# Substitutions in a minibinder against a Mesorhizobium Hpt domain-containing protein

Target, an Hpt domain-containing protein from Mesorhizobium: MISDPWNQIRKRFVERCRGDLHRLRESRSSGAYRDSAETLSVLVAIAHSLAGAGGTLGFPEISSRAVELESLLIEGKIDDRTSAALDQLIQAVETVSDRSD

Starting minibinder, 91 residues: SEEEDEEERRKAIRILRQFIRFLKEKYGFDPREVKRNLESYGILYSASKEFLDEQDPEEKEVFISVLEIALEGGLDFLDILLFVEDLEDED

This is the structural model for those sequences.
Amino acid sequence: MISDPWNQIRKRFVERCRGDLHRLRESRSSGAYRDSAETLSVLVAIAHSLAGAGGTLGFPEISSRAVELESLLIEGKIDDRTSAALDQLIQAVETVSDRSD
Amino acid sequence: SEEEDEEERRKAIRILRQFIRFLKEKYGFDPREVKRNLESYGILYSASKEFLDEQDPEEKEVFISVLEIALEGGLDFLDILLFVEDLEDED
């Protein structure tokens, strides 16, 4: 049976995750979101997108970690909890990105 | 053309309104009242799969294209559903 459209859009999400993973790692490494409203806004947008797309397309660990990170970023809690939440999101995205064989 | 683009937008809004009705009636899920958490997204995932399977081929394509646009645009599908509900309330 040819893969249905639902599975094809989920595969596109996994491909998106590979690109997002690089962006998340860069953000974590640089820490620029702590000092730049523009960079913070970009990270919030990535988290928001992953929360919704991950949740809707059946990647609940990504969605859960993205919701937690987004919440902390919006509340202005730029501290060790934010760094930990970002690390957890990176790990969830890595897991999905590594499974796409 | 602008007329074709407008027709496609109307089709998308129509199928999304049908999906919102499906969510409310079958799952008791109201986009305006749910929290953005694992449980809510799990229901949305299951409902989307079920709804899609019930649609004619043409309507399936419209529904999938909305999901593709949301994905490409970095949008939360739940926000799209809220936008569609708000369109009804403006009138």

The site was largely helical. One part comprised the target's Pro5, Trp6, Ile9, Arg12, Phe13 and Arg16, and faced mainly binder helix 3 and part of helix 2. The other ran from the target's His48 through a glycine-rich stretch to Pro60, and met binder helices 2 and 4 and a loop. All structures and changes in binding described here were computed, not measured.

## Step 1. I64Y and L71F

With I64Y and L71F, the design was predicted to bind more weakly than the start, which was retained. In binder helix 3, Tyr64 added the target's Trp6 to an existing contact with Pro5. Phe71 kept leucine's contacts with the target's Arg12, Phe13 and Arg16 and also reached Ile9. The broader packing did not explain the result.

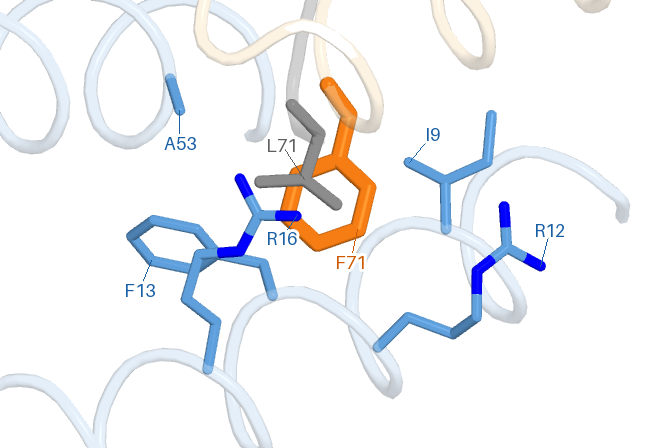
L71F with target Ile9, Arg12, Phe13 and Arg16, showing the old side chain in gray, the new one in orange and target residues in blue. Only one of the repeated predictions is pictured each time, with dashes for its possible hydrogen bonds; the text counts only contacts that most of the models share.

## Step 2. Y45R and D76S

Y45R and D76S gave a predicted gain and were carried forward. In binder helix 2, Tyr45 had lain against the target's Trp6, Thr56, Leu57 and Gly58. Arg45 kept Thr56 and Gly58 but brought a like charge near the target's Arg10. In the binder's loop, Ser76 retained target Gly52 while giving up His48, and binder Phe77 eased off target Thr56. These reduced contacts offered no clear explanation, although removing Asp76 may have lowered the cost of burying a charge.

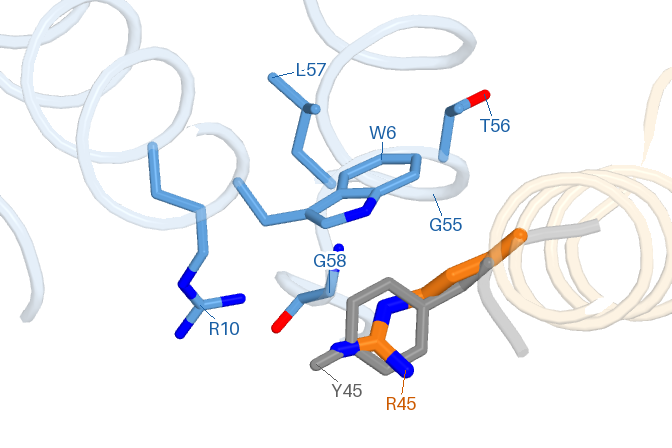
Y45R with target Trp6, Arg10, Thr56, Leu57 and Gly58.

## Step 3. Y41D, K49Q and F77L

Combining Y41D, K49Q and F77L produced a large predicted loss, and the set was dropped. No reliable binding pose emerged. Binder Tyr41 had covered the target's Ala51, Gly52 and Gly55, binder Lys49 had rested on target Trp6, and binder Phe77 had only grazed target Thr56. Glycines leave a helix surface open to a flat ring, which a short, charged aspartate would probably replace poorly.

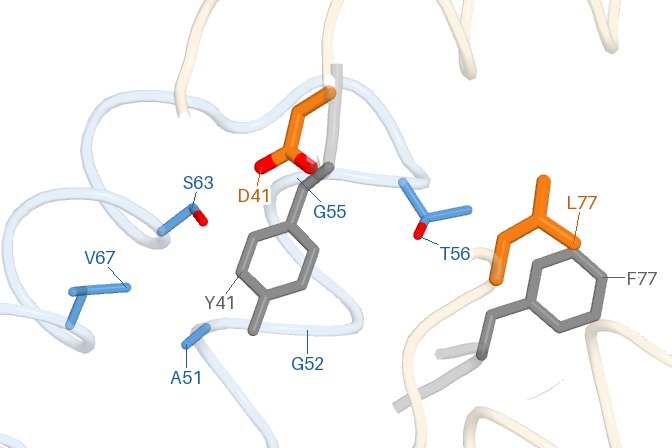
Y41D and F77L with target Ala51, Gly52, Gly55 and Thr56.

## Step 4. L38F and L75Q

The L38F and L75Q variant underperformed severely in silico and was discarded. Leu38, in binder helix 2, had packed against the target's Pro60, while the binder's loop residue Leu75 had brushed target Ser49. The new complex could not be modelled with confidence, so crowding by phenylalanine and loss of the hydrophobic leucine at 75 both remained possible causes.

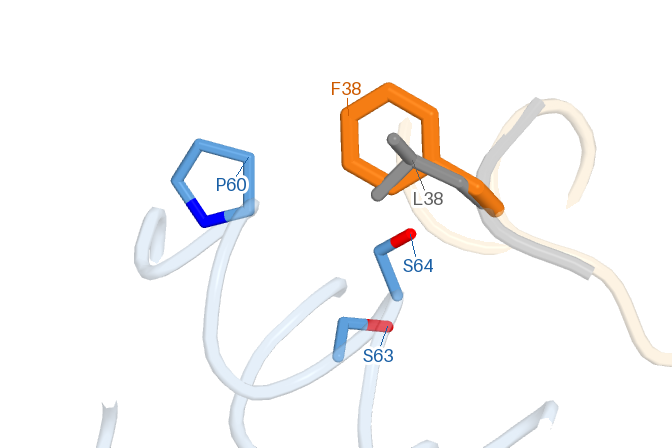
L38F with target Pro60, Ser63 and Ser64.

## Step 5. L52Y and D79M

L52Y with D79M was predicted to bind far worse, gave no dependable pose and was not kept. Binder Leu52 had sat against the target's Trp6, and Asp79 in binder helix 4 had hydrogen-bonded to the target's His48. Methionine cannot reproduce a carboxylate's hydrogen bonding, and tyrosine may have been too large beside the tryptophan.

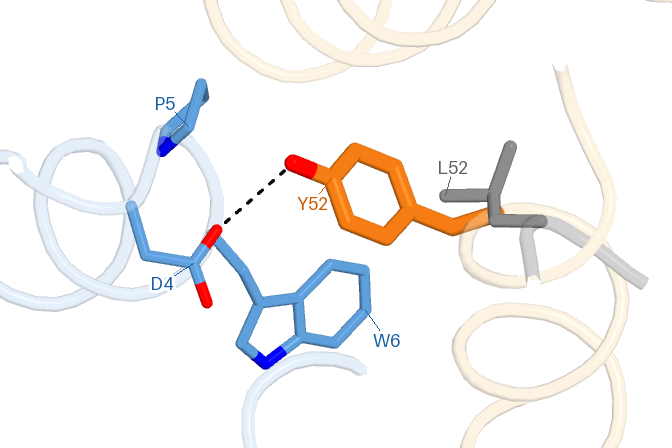
L52Y with target Asp4, Pro5 and Trp6.

## Step 6. N37T, I64H and D79R

N37T, I64H and D79R together brought a steep predicted loss and were rejected. The binder's placement became uncertain. Its loop residue Asn37 had scarcely met target Val67, so the likelier causes were a polar histidine replacing binder Ile64 against target Pro5, and charge reversal at binder Asp79, the partner of target His48.

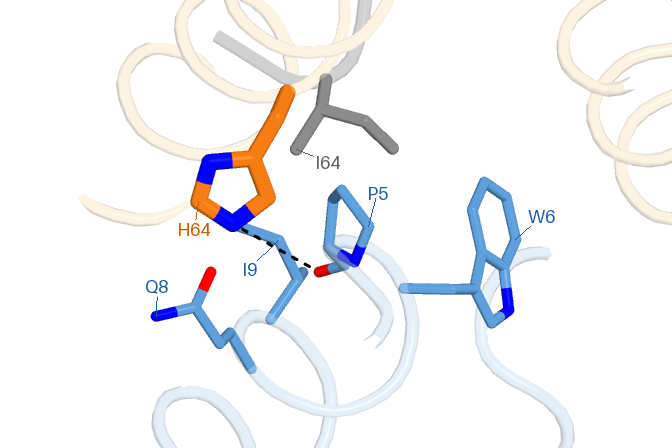
I64H with target Pro5, Trp6, Gln8 and Ile9.

## Step 7. R36Y

R36Y was predicted to bind more tightly and became the best design so far. Arg36, in a binder loop, had made only glancing contact with the target's His48 and Val67. Tyr36 packed against His48, suggesting that a neutral aromatic ring suited the imidazole better than a flexible cation did. The predicted gain came even though binder Leu67 lost contact with target Ile9.

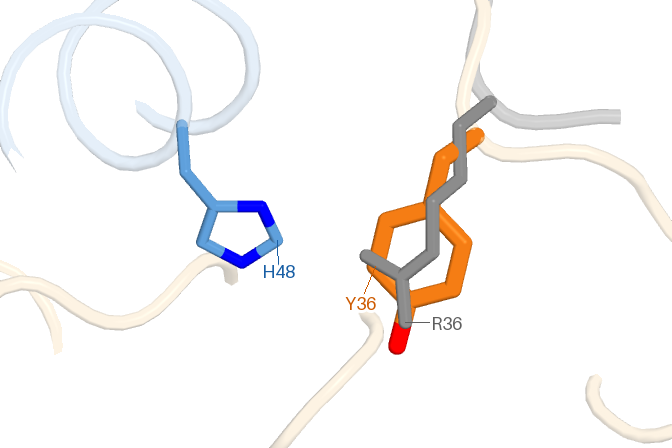
R36Y with target His48.

## Step 8. R45K, L67I and D79N

The set R45K, L67I and D79N was predicted to bind much more weakly and was abandoned, with no credible pose. In the best design so far, binder Arg45 hydrogen-bonded to the backbone of target Thr56 and Leu57, binder Leu67 touched target Trp6, and binder Asp79 bonded to target His48. Each substitution was conservative, yet altered hydrogen bonding, branching or charge, and their effects could not be separated.

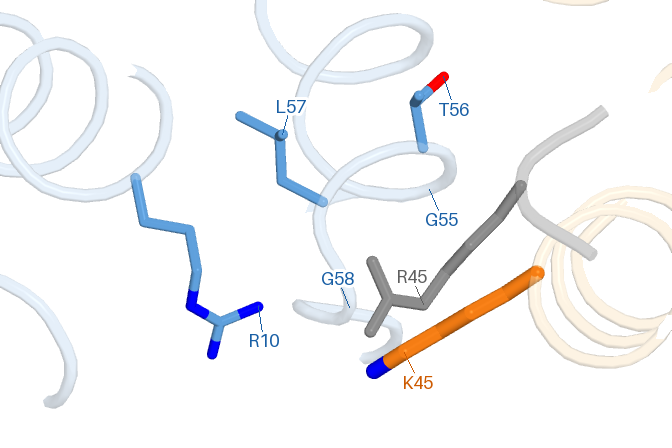
R45K with target Arg10, Thr56, Leu57 and Gly58.

## Step 9. Y41H, K49F and D79W

Y41H, K49F and D79W caused a large predicted loss, and none was retained. The binder had no well-defined position. Its histidine offered a smaller, more polar ring to the target's Ala51, Gly52 and Gly55, while bulky aromatics replaced the binder's lysine beside target Trp6 and aspartate beside target His48. Any of these could have upset the fit.

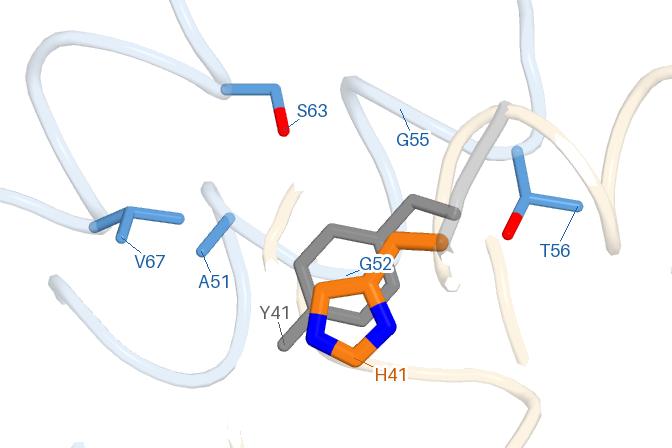
Y41H, laid onto the earlier design's pose, with target Ala51, Gly52 and Gly55.

## Step 10. Y41E, E68D and E72Q

With Y41E, E68D and E72Q, the design fell far behind in silico and was set aside without a trustworthy pose. Glu68 and Glu72 in binder helix 3 had both formed salt bridges with the target's Arg12. Shortening one and neutralizing the other may have disrupted that pairing, while binder position 41 again traded its ring for a charge opposite the target's glycines.

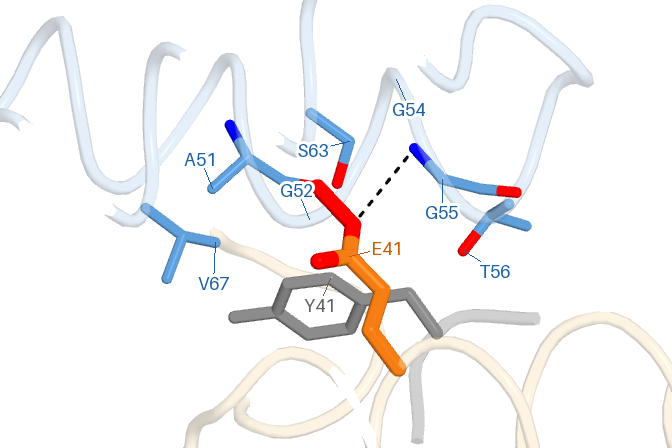
Y41E with target Ala51, Gly52, Gly55 and Val67.

## Step 11. E72D

E72D left predicted binding essentially unchanged and was not adopted. Binder Asp72 kept the salt bridge to the target's Arg12, so a shorter carboxylate appeared sufficient here.

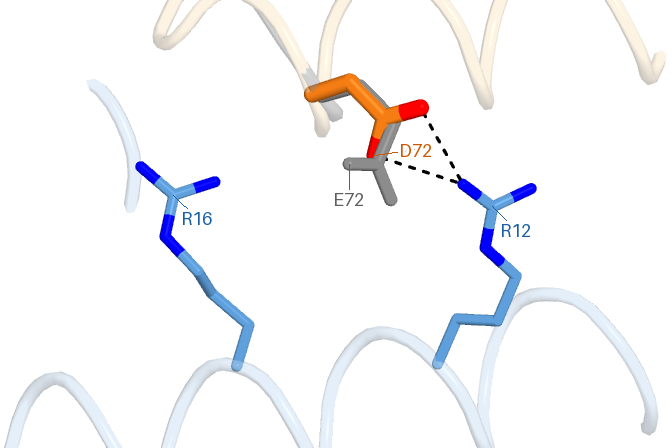
E72D with target Arg12 and Arg16.

## Step 12. N37T, L38A and S76A

The N37T, L38A and S76A variant outperformed the best design so far in silico and replaced it. Binder Ala38 packed against the target's Ser63 and Ser64, whereas leucine had met Pro60. Binder Thr37 still only skimmed target Val67, and binder Ala76 stayed at the margin of target His48 and Gly52. A smaller residue at 38 may have let helix 2 sit closer, consistent with the phenylalanine variant in step 4, but no substitution was tested alone.

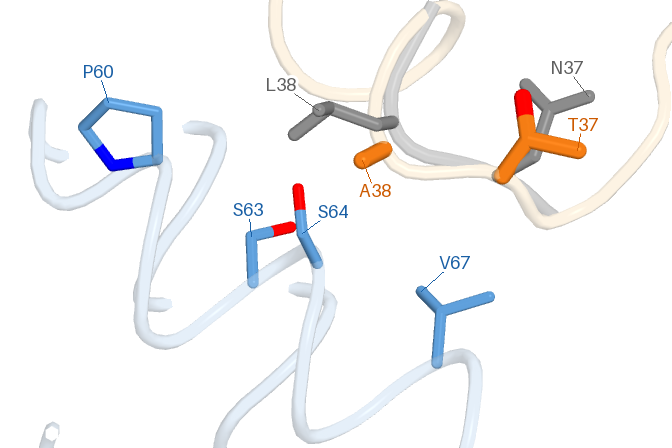
L38A and N37T with target Pro60, Ser63, Ser64 and Val67.

## Step 13. R45E and L67S

R45E and L67S were predicted to bind far worse and were not carried forward. Binder Glu45 kept contact with the target's Thr56 and Gly58 but lost the backbone hydrogen bonds and the packing against Leu57. Removing the like charge near target Arg10 did not compensate. Binder Ser67 still met target Trp6, and the binder's Phe63 and Ile64 gained contacts with target Trp6 and Ile9, respectively. A small polar serine may nevertheless have covered the indole poorly.

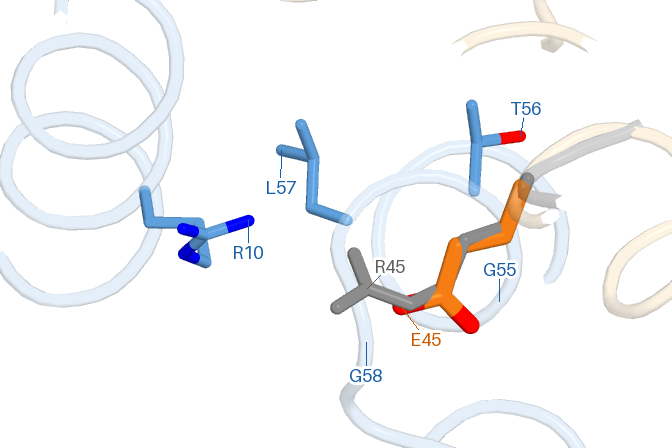
R45E with target Arg10, Thr56, Leu57 and Gly58.

## Step 14. Y41S, S48F and E68W

A large predicted loss followed Y41S, S48F and E68W, which yielded no convincing pose and were dropped. Serine removed the binder ring that by now spanned target Ala51, Gly52, Gly55 and Val67. Binder Phe48 added bulk where serine had fitted against target Trp6, and binder Trp68 could not form glutamate's salt bridge with target Arg12. Each was a plausible cause.

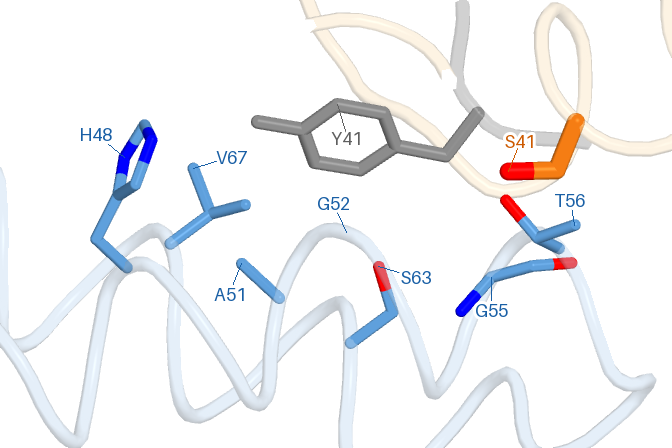
Y41S with target Ala51, Gly52, Gly55 and Val67.

## Step 15. G42A, L52H and K60Q

G42A, L52H and K60Q made no appreciable difference to predicted binding and were not kept. Binder His52 preserved the packing against target Trp6 and added a hydrogen bond to it, while the binder's Ala42 and Gln60 had no persistent target contacts. Binder Phe63 also reached Trp6. These additions may have been offset as binder Arg45 lost its backbone hydrogen bonds and binder Ala38 left target Ser63.

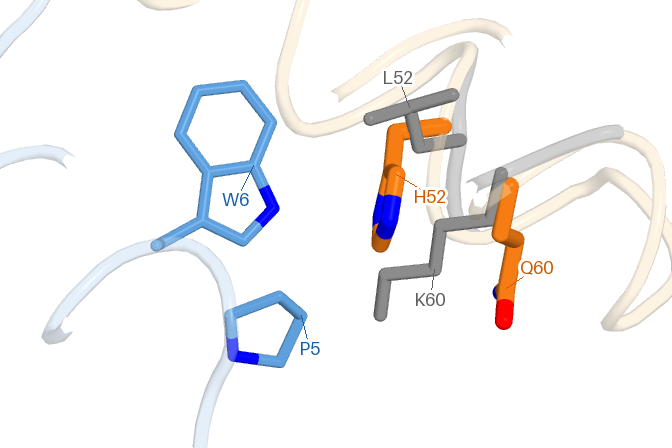
L52H and K60Q with target Pro5 and Trp6.

## Step 16. R45G

R45G was predicted to bind about equally well, and arginine was retained. Binder Gly45 only grazed the target's Trp6 and Thr56, giving up the hydrogen bonds and packing but also the like charge near target Arg10. Binder Leu67 regained target Ile9. Arginine thus seemed to contribute little overall, which cast suspicion on the changes to binder Leu67 in steps 8 and 13 without proving their role.

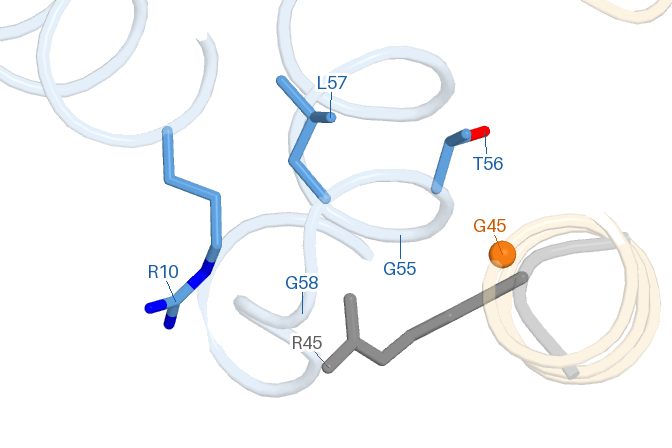
R45G with target Arg10, Thr56, Leu57 and Gly58.

## Step 17. D5T and G42A

D5T with G42A was neutral in silico and was not adopted. Position 5, in binder helix 1, had no lasting target contact with either side chain. Binder Ala42 lost glycine's faint contact with target Gly55, and binder Ala38 parted from target Ser63, apparently at little cost.

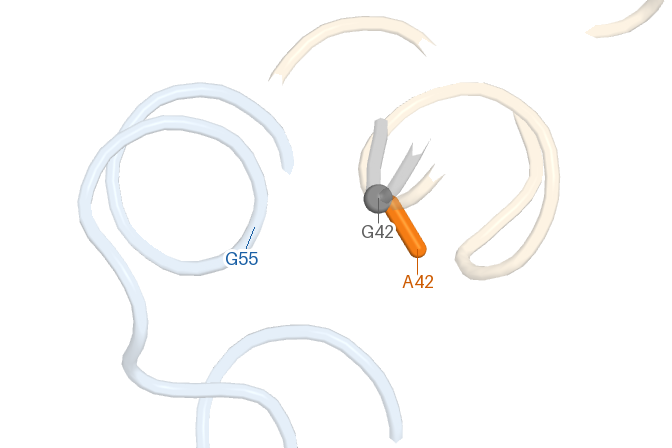
G42A with target Gly55.

## Step 18. G42A

G42A alone produced neither a predicted gain nor a loss, and the best design so far stood. Ala42 in binder helix 2 lightly touched target Gly55, as glycine had, and binder Ala38 again lost target Ser63. The added methyl group appeared to be tolerated.

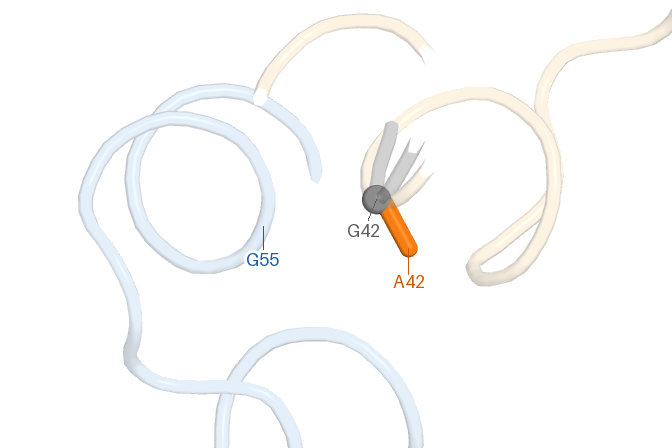
G42A with target Gly55.

## Final design

The best design overall came from step 12 and differed from the start by R36Y, N37T, L38A, Y45R and D76A. It was predicted to bind far more tightly than the start, with a confidently modelled interface.

Final sequence: SEEEDEEERRKAIRILRQFIRFLKEKYGFDPREVKYTAESYGILRSASKEFLDEQDPEEKEVFISVLEIALEGGLAFLDILLFVEDLEDED

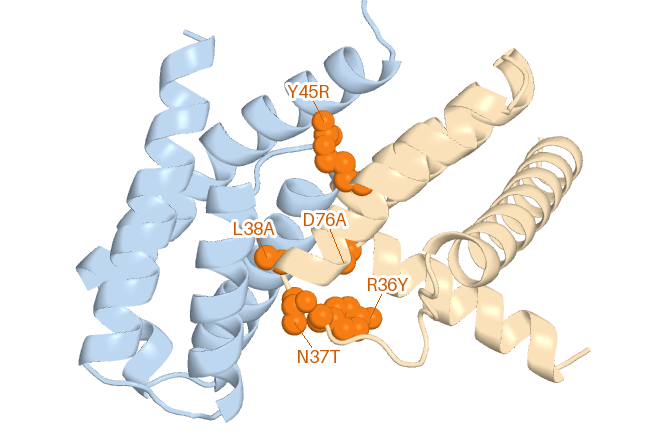
The final complex, with the target in pale blue, the binder in pale orange and side chains that differ from the start as orange spheres.

## What the predictions favored

Around the target's His48, the predictions favored an aromatic residue at binder position 36, the only improvement traced to a single substitution, and a hydrogen-bonding Asp79. Binder Tyr41 covered the target's Ala51, Gly52, Gly55 and Val67. Every variant replacing Tyr41 or Asp79 was predicted to bind far worse, although always with other substitutions present. Small, uncharged residues at binder positions 38 and 76 featured in the improved designs.

On the other side, the favored design surrounded target Trp6 with binder Ser48, Lys49, Leu52, Ile64 and Leu67, and placed binder Leu71 against target Arg12 and Phe13. Carboxylates at binder positions 68 and 72 paired with Arg12, with aspartate serving as well as glutamate at 72. Glycine at binder position 45, alanine at 42 and histidine at 52 were tolerated.

With the caveat that these changes came in combinations, the predictions argued against removing the Tyr41 ring, replacing Asp79, Glu68 or Leu67, and adding phenylalanine or tyrosine at binder position 38 or around target Trp6. Additional contacts alone did not ensure a predicted gain.